# Fitting a helix against an ArsR-family regulator

Let's begin with a leucine. It sits on a loop of our target, a transcriptional regulator of the ArsR family, and side chains from two helices of a 94-residue minibinder gather around it.

Here is the target: MLETFQKELELYESNAELLKVLAHPVRLCIVKGLIERGPSNVSTMYTGLNMPQSTISQHLAKLKSAKIVSSERKGLEIYYKVENETIIQLVRVLLG

And here is the starting binder: GFISVDDVKEMVKRKEEAAENEDDKEIFRIARKVLEKIRSSGLDGVPAKYIKAFLSFIFDKYFEAKFEGNLNDDDIIEEGFEALKEVTEEAKNQ

In silico complex, binder last:
């Protein structure tokens, strides 16, 4: 029983980290916007959020590292999207 | 249209000088170094429509690398150079 919990510890740690990364109002807003509008670049995001580009790029780097968003490059444009079904369902439950 | 590489370098230099934090200063320095490399490769102009996308590309690559603990200016300079050169050469052939 104690050994089973320790084997499952990595699962708890990874999901806790995912929740920790989502626990920020700007990052929640970015993720919800990507789910609703589809793939978007940073230029579209910072215009809509009225925030500095460096702030948006930092949040996206965190979201990407946590595998909440993915990105695709087309020339000089970088598009971000949400394909993680767990994230989509969590955002639906929380925001709607 | 095309804008001269020297004009873009001057615009980026002004942004670098006006930047309020060290990350933004470094990002604009990287962008200026990419443009220096573009000029050295024999290109005198770049498509004006790609300047905003170029700067956004450098911002994203910088913070991605910084967050991962793998920040290396030379890697970002090379990626930016290849990307900007590619779109510039494609635009010149149209």
């Amino acid at each position: 029983m104690l050994e089973t919990f320790q084997k499952e510890l990595e699962l708890y740690e990874s999901n806790a980290e995912l929740l920790k990364v989502l626990a920020h109002p700007v990052r929640l807003c970015i993720v919800k916007g990507l789910i609703e509008r589809g793939p978007s670049n940073v230029s579209t995001m910072y215009t809509g959020l009225n925030m500095p580009q460096s702030t948006i790029s930092q949040h996206l780097a965190k979201l990407k590292s946590a595998k909440i968003v993915s990105s695709e490059r087309k020339g000089l444009e970088i598009y971000y999207k949400v394909e993680n079904e767990t994230i989509i369902q969590l955002v639906r439950v929380l925001l709607g | 249209g095309f804008i001269s590489v020297d004009d873009v370098k001057e615009m980026v230099k002004r942004k670098e000088e006006a930047a309020e934090n060290e990350d933004d200063k470094e990002i604009f320095r990287i962008a200026r170094k990419v443009l220096e490399k573009i000029r050295s490769s024999g290109l005198d102009g770049v498509p004006a429509k790609y300047i905003k996308a170029f700067l956004s590309f450098i911002f994203d690559k910088y913070f991605e690398a910084k967050f991962e603990g793998n920040l290396n200016d030379d890697d970002i300079i090379e990626e930016g150079f290849e990307a900007l050169k590619e779109v510039t050469e494609e635009a010149k052939n149209q």

All the structures and binding outcomes we discuss are computational estimates, and none has been measured.

That leucine is the target's Leu76. Around it lie the binder's Tyr50, Ala53, Phe54 and Phe57 from helix 3, and Ala83 and Val87 from helix 4. Helix 3 also runs along a target helix, from Gln53 to Ser65, and passes the target's strand residues Arg73, Ile78 and Tyr80. Each design is made from the best one so far, the parent sequence, and is compared with it.

## Along the target helix

We start with F63Y, in helix 3, and predicted binding stays level. Tyrosine lies against the target's Ser54, Ser57 and Gln58 just as phenylalanine does. The added hydroxyl finds no hydrogen-bond partner on the target, and we keep Phe63.

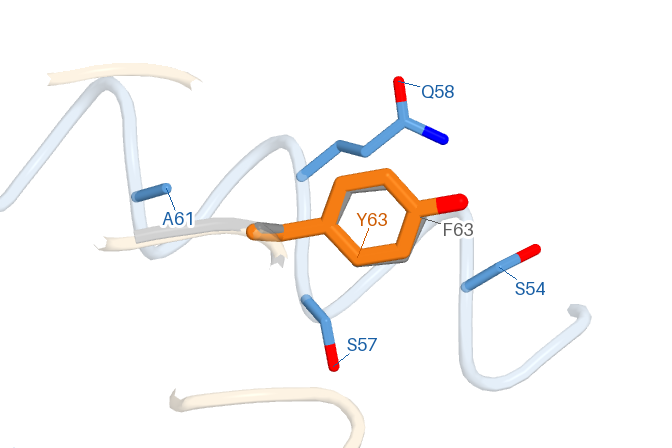
F63Y beside the target's Ser54, Ser57, Gln58 and Ala61, with the old side chain gray, the new one orange and target residues blue. Each close-up shows one of several predicted models, with close polar atoms joined by dashes; the text counts only contacts that most of the models share.

One turn along, the design containing F67V is predicted to bind more tightly. Phenylalanine touches the target's Ala61, Lys62 and Ser65, while valine keeps only Ala61 and Lys62. Perhaps a compact side chain fits more comfortably where the helices meet. This becomes the parent sequence.

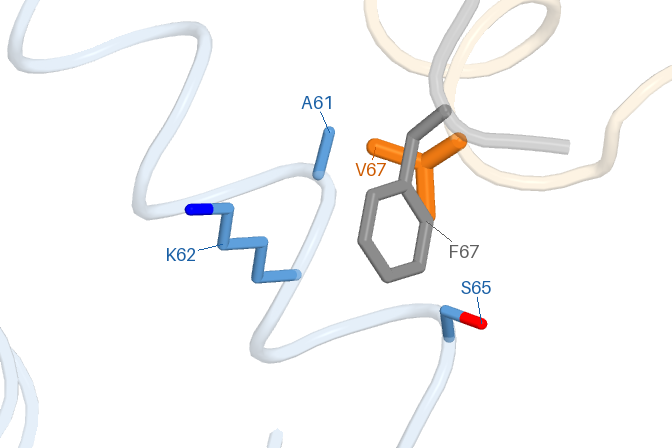
F67V with the target's Ala61, Lys62 and Ser65.

Next is S56D, and the computed call is favorable. Serine makes a hydrogen bond to the target's Gln53. Aspartate keeps it, adds one to Ser43 and rests against Val42, so the longer carboxylate seems to link neighboring parts of the site. A salt bridge also appears between the binder's Glu79 and the target's Arg73. We carry S56D forward with F67V.

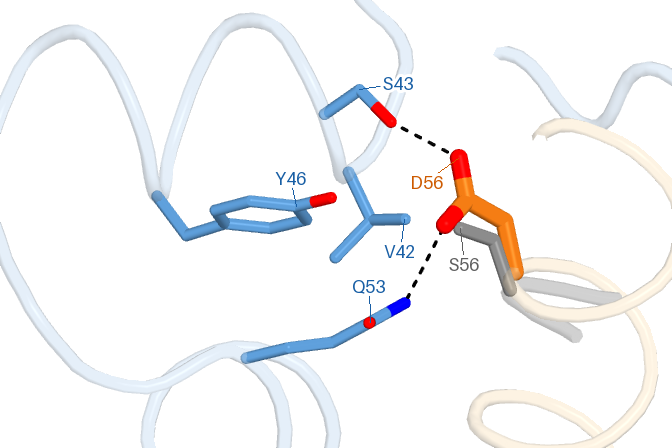
S56D among the target's Val42, Ser43, Tyr46 and Gln53.

## Between the loop and the helix

With F57Y, modelled binding holds steady. Either ring sits against the target's Arg73, Leu76 and Ile78, and the binder's Glu79 loses its salt bridge at no evident cost. The parent sequence stands.

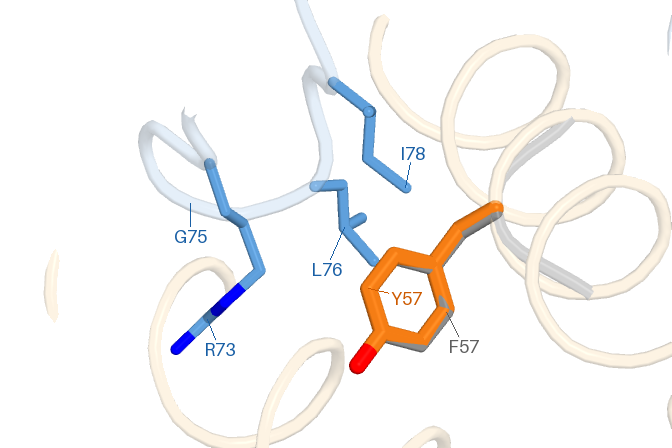
F57Y with the target's Arg73, Gly75, Leu76 and Ile78.

The design containing F57L is predicted to bind about as tightly as the parent sequence. Leucine keeps the target's Ile78 but no longer reaches Arg73 or Leu76, while the binder's Ala53 comes against Leu76. An aromatic ring looks dispensable here, though without a gain we keep Phe57.

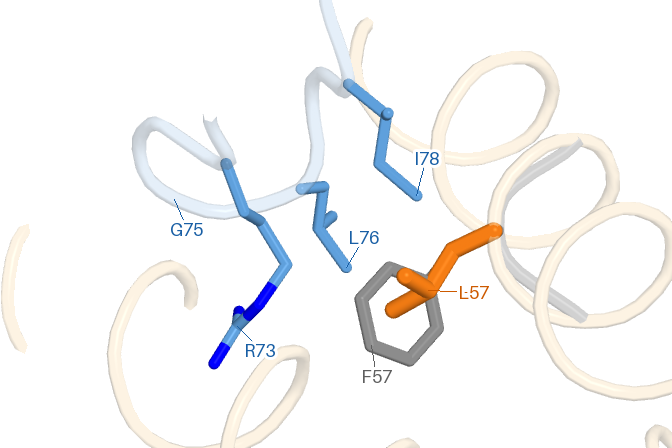
F57L with the target's Arg73, Gly75, Leu76 and Ile78.

For V67G, the prediction is strongly unfavorable. Valine covers the target's Ala61 and Lys62, whereas glycine makes no lasting contact. Glycine also tends to destabilize helices, so both packing and backbone may suffer. Val67 stays.

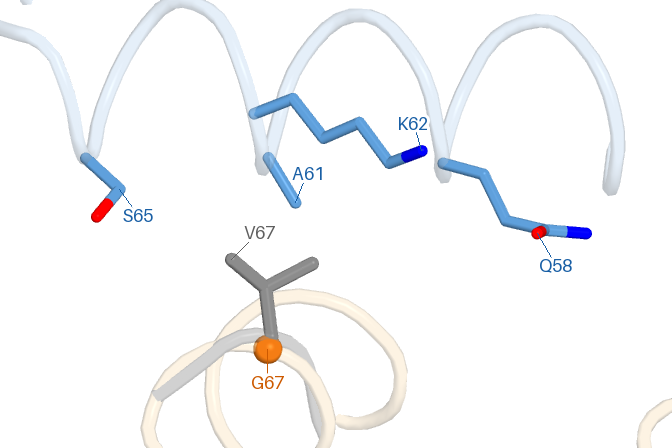
V67G opposite the target's Gln58, Ala61, Lys62 and Ser65.

Given F54Y and F63N together, predicted binding drops. At binder position 54, either ring touches the target's Leu76. At 63, asparagine replaces a broad ring with a small amide that hydrogen-bonds to the target's Ser54 and Gln58. Those bonds may not repay the lost nonpolar surface, but we cannot separate the edits, and neither is kept.

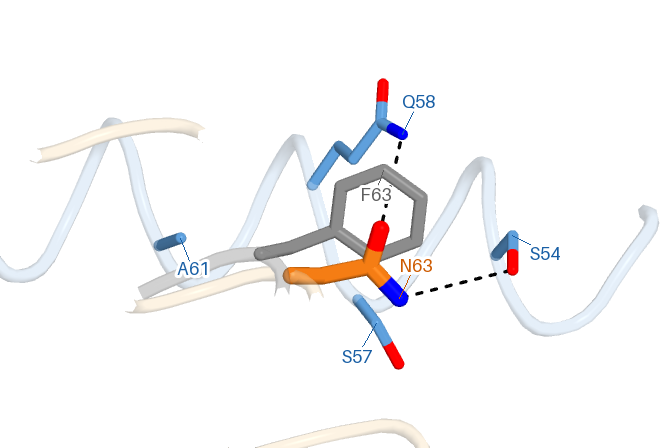
F63N with the target's Ser54, Ser57, Gln58 and Ala61.

The sequence containing F57D binds with roughly unchanged tightness in the prediction. Aspartate still touches the target's Leu76 and Ile78, and it forms a salt bridge with Arg73, where the ring only packs. Meanwhile the binder's Phe54 leaves Leu76, and its Asp56 loses the bond to the target's Ser43. Gains and losses may cancel, and we leave the edit behind.

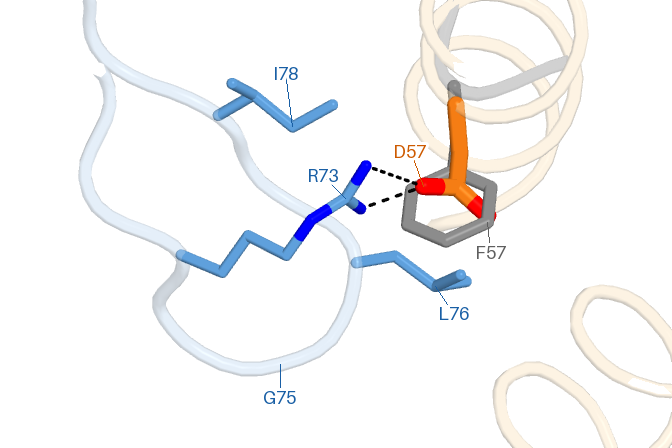
F57D with the target's Arg73, Gly75, Leu76 and Ile78.

## The ends of the helical patch

Now take F59L, where the computed verdict is unfavorable. Leucine meets the target's Gln53 and Ser54, as phenylalanine does, but the binder's Asp56 and Asp60 both lose the target's Val42, and Asp56 also loses Ser43. The flat ring may help seat this stretch of helix 3. We retain Phe59.

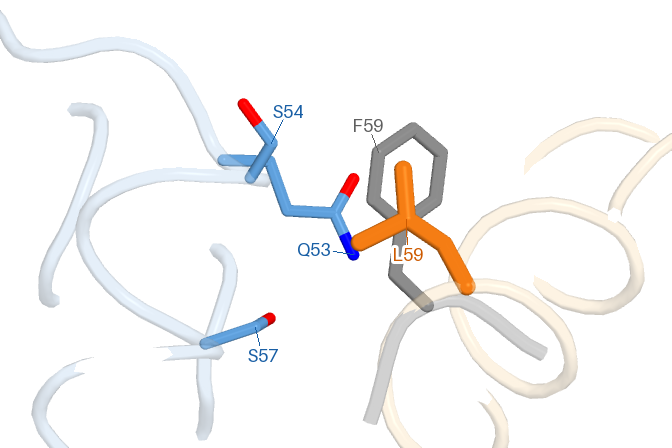
F59L beside the target's Gln53, Ser54 and Ser57.

With D24K, over in helix 2, predicted binding falls sharply. Aspartate only grazes the target's Ser54, and lysine has no persistent partner. The binder's Asp56 and Glu79 each lose a polar contact, but we have seen both losses tolerated, so the contacts do not explain this result. Reversing the charge might disturb the fold or the wider electrostatics. Asp24 stays.

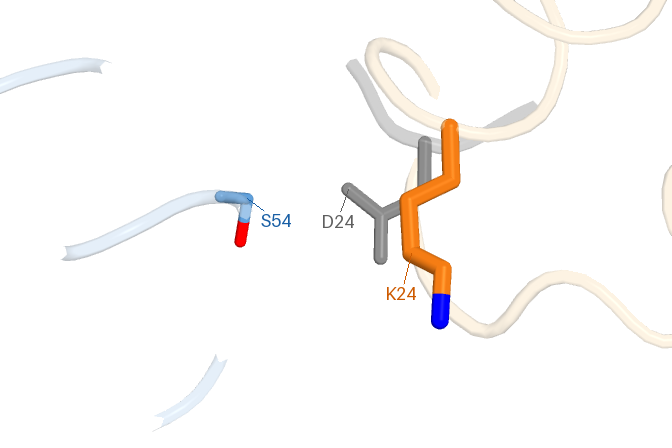
D24K near the target's Ser54.

The design containing V67Y is expected to bind more loosely. Tyrosine keeps valine's contacts with the target's Ala61 and Lys62 and reaches Ser65, as the starting phenylalanine does. Both rings trail valine, and so does glycine, which suggests a space suited to modest bulk. We stay with valine.

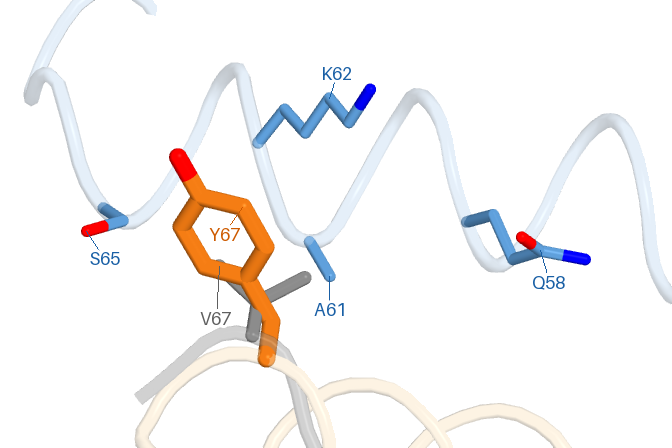
V67Y opposite the target's Gln58, Ala61, Lys62 and Ser65.

For K52Q, the computed call is neutral. Lysine just brushes the target's Ser43 and Tyr46, while glutamine hydrogen-bonds to Tyr46. At the rim of an interface, such a bond may be worth little more than one to water. The edit is not kept.

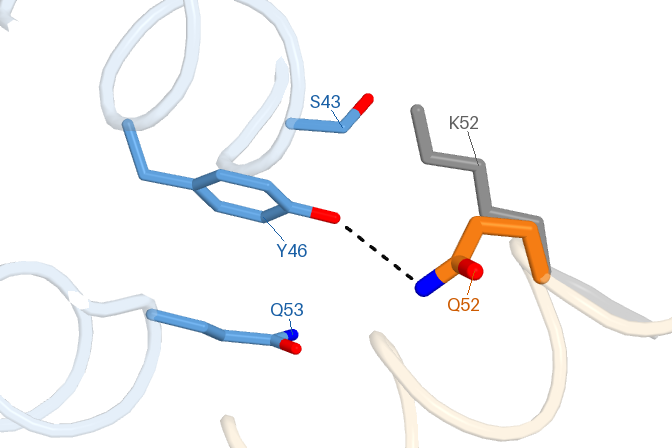
K52Q with the target's Ser43, Tyr46 and Gln53.

Given L55H, predicted binding stays level. Leucine and histidine alike only skim the target's Gln53, so the change in polarity probably has little to act on. The parent sequence is unchanged.

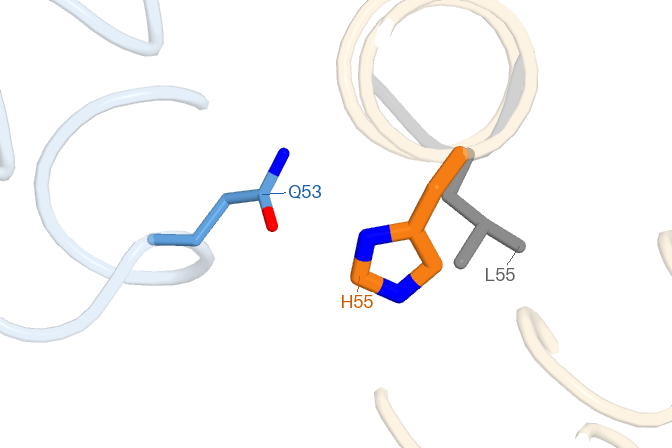
L55H near the target's Gln53.

## The strands and their surroundings

The sequence containing D60W and L84F is predicted to bind far more loosely. The binder's Asp60 touches the target's Val42 and hydrogen-bonds to Ser57 and Tyr80. Tryptophan keeps a bond to Tyr80 and reaches Ile78, but gives up Val42 and Ser57. In helix 4, Phe84 presses on the target's Leu76, which leucine hardly reaches, and the binder's Phe54 loses that contact. Either larger side chain could be crowding the interface, and we discard both.

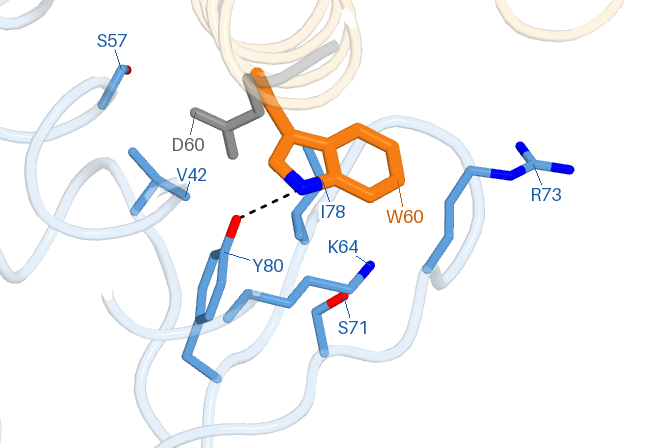
D60W amid the target's Val42, Ser57, Lys64, Ser71, Arg73, Ile78 and Tyr80.

Pair F59H with E64R, and the prediction is strongly unfavorable. Histidine preserves phenylalanine's contacts with the target's Gln53 and Ser54 and adds a hydrogen bond to Ser57. Arginine replaces glutamate's salt bridge to the target's Lys64 with a close meeting of positive charges. Repulsion is a plausible cause, but position 59 has already looked sensitive, so the blame may be shared. Neither edit goes forward.

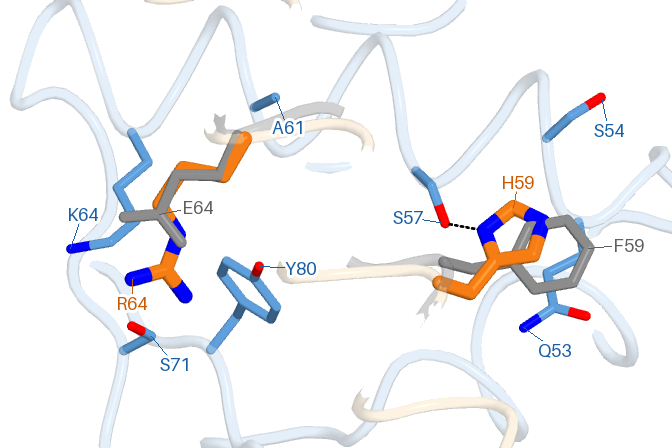
F59H and E64R with the target's Gln53, Ser54, Ser57, Ala61, Lys64, Ser71 and Tyr80.

With E79Q, in helix 4, modelled binding is about the same. Glutamate pairs with the target's Arg73, while glutamine holds no stable contact. That salt bridge apparently contributes little, and the parent sequence stands.

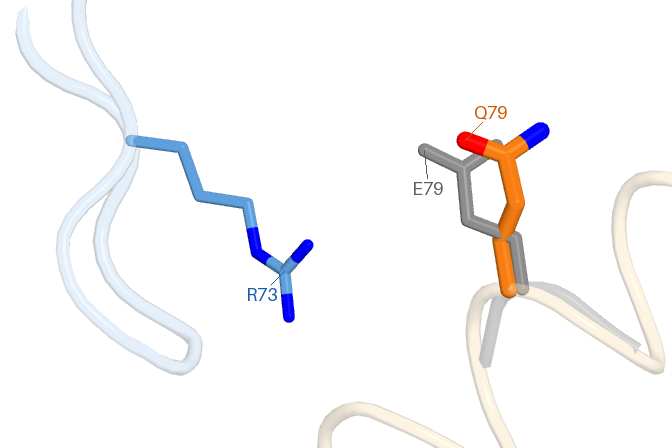
E79Q near the target's Arg73.

The design containing F57M binds with much the same predicted tightness. Methionine retains the ring's contacts with the target's Arg73 and Ile78 and lets go of Leu76, which the binder's Ala53 picks up. Every residue tried here reaches Ile78, which may be all this position needs. Phe57 remains.

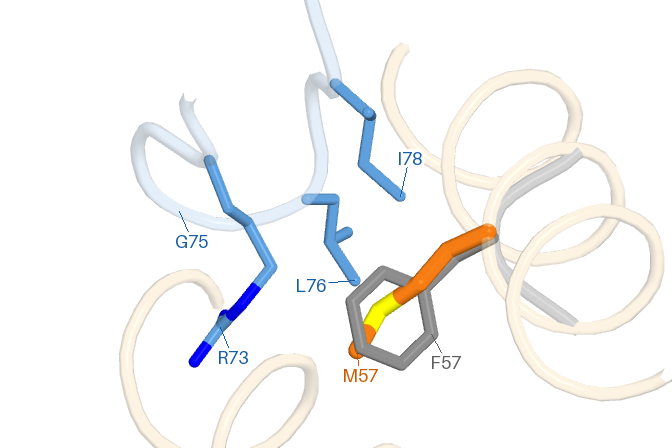
F57M with the target's Arg73, Gly75, Leu76 and Ile78.

For Y50E with D60V, the computed call is favorable. Glutamate lies against the target's Leu76, as tyrosine does. Valine gives up aspartate's hydrogen bonds to the target's Ser57 and Tyr80 and settles against Val42 and Ile78, nonpolar neighbors that plausibly suit it better than they suit a charge. The binder's Asp56 also shifts a hydrogen bond from the target's Ser43 to Tyr46. We cannot credit either edit alone, and both enter the parent sequence.

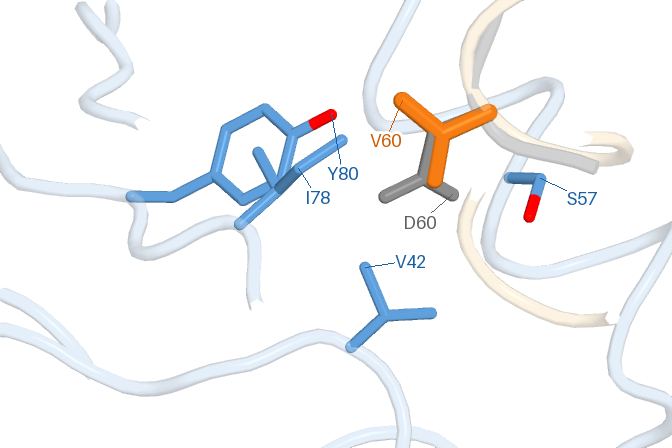
D60V with the target's Val42, Ser57, Ile78 and Tyr80.

Given S40E in helix 2 and E78D in helix 4, predicted binding stays level. Neither position holds a contact with the target before or after, which probably explains the indifference. Neither edit is kept.

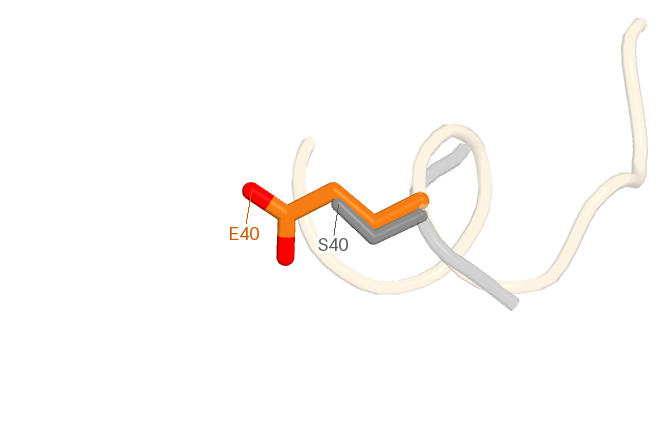
S40E, with no target residue close enough to be drawn.

## The whole interface

The best design overall carries Y50E, S56D, D60V and F67V. It is predicted to bind far better than the start, and its interface is modelled with confidence.

Its sequence is: GFISVDDVKEMVKRKEEAAENEDDKEIFRIARKVLEKIRSSGLDGVPAKEIKAFLDFIFVKYFEAKVEGNLNDDDIIEEGFEALKEVTEEAKNQ

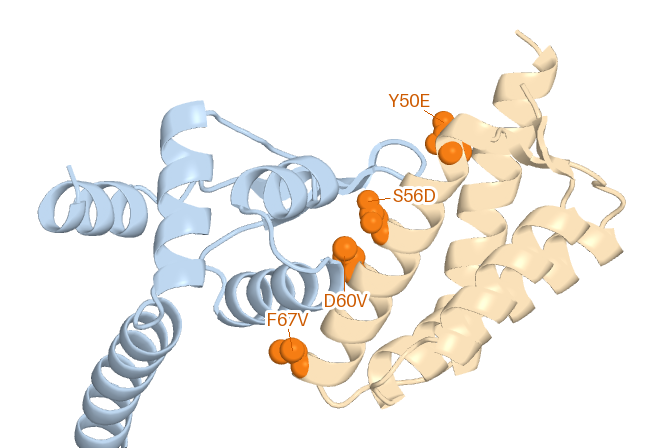
The final complex, with the target pale blue, the binder pale orange and the side chains that differ from the start as orange spheres.

So what does this target want? The predictions favor an interface carried by binder helix 3, with Glu50, Ala53, Phe54 and Phe57 joining Val87 of helix 4 around the target's Leu76. Along helix 3, they favor aspartate at 56 to accept hydrogen bonds, phenylalanine at 59, and a compact nonpolar side chain such as valine at 67. With less certainty, because the evidence rests on paired edits, they favor valine at 60, an aromatic ring at 63, and an acid at 64 facing the target's Lys64.

Binder position 57 accepts quite varied chemistry, and the edits at 52, 55 and 79 make little difference. The predictions argue against glycine or a large ring at 67, leucine at 59 and lysine at 24. They also cast suspicion on tryptophan at 60, asparagine at 63 and a positive charge at 64, each seen only alongside another edit.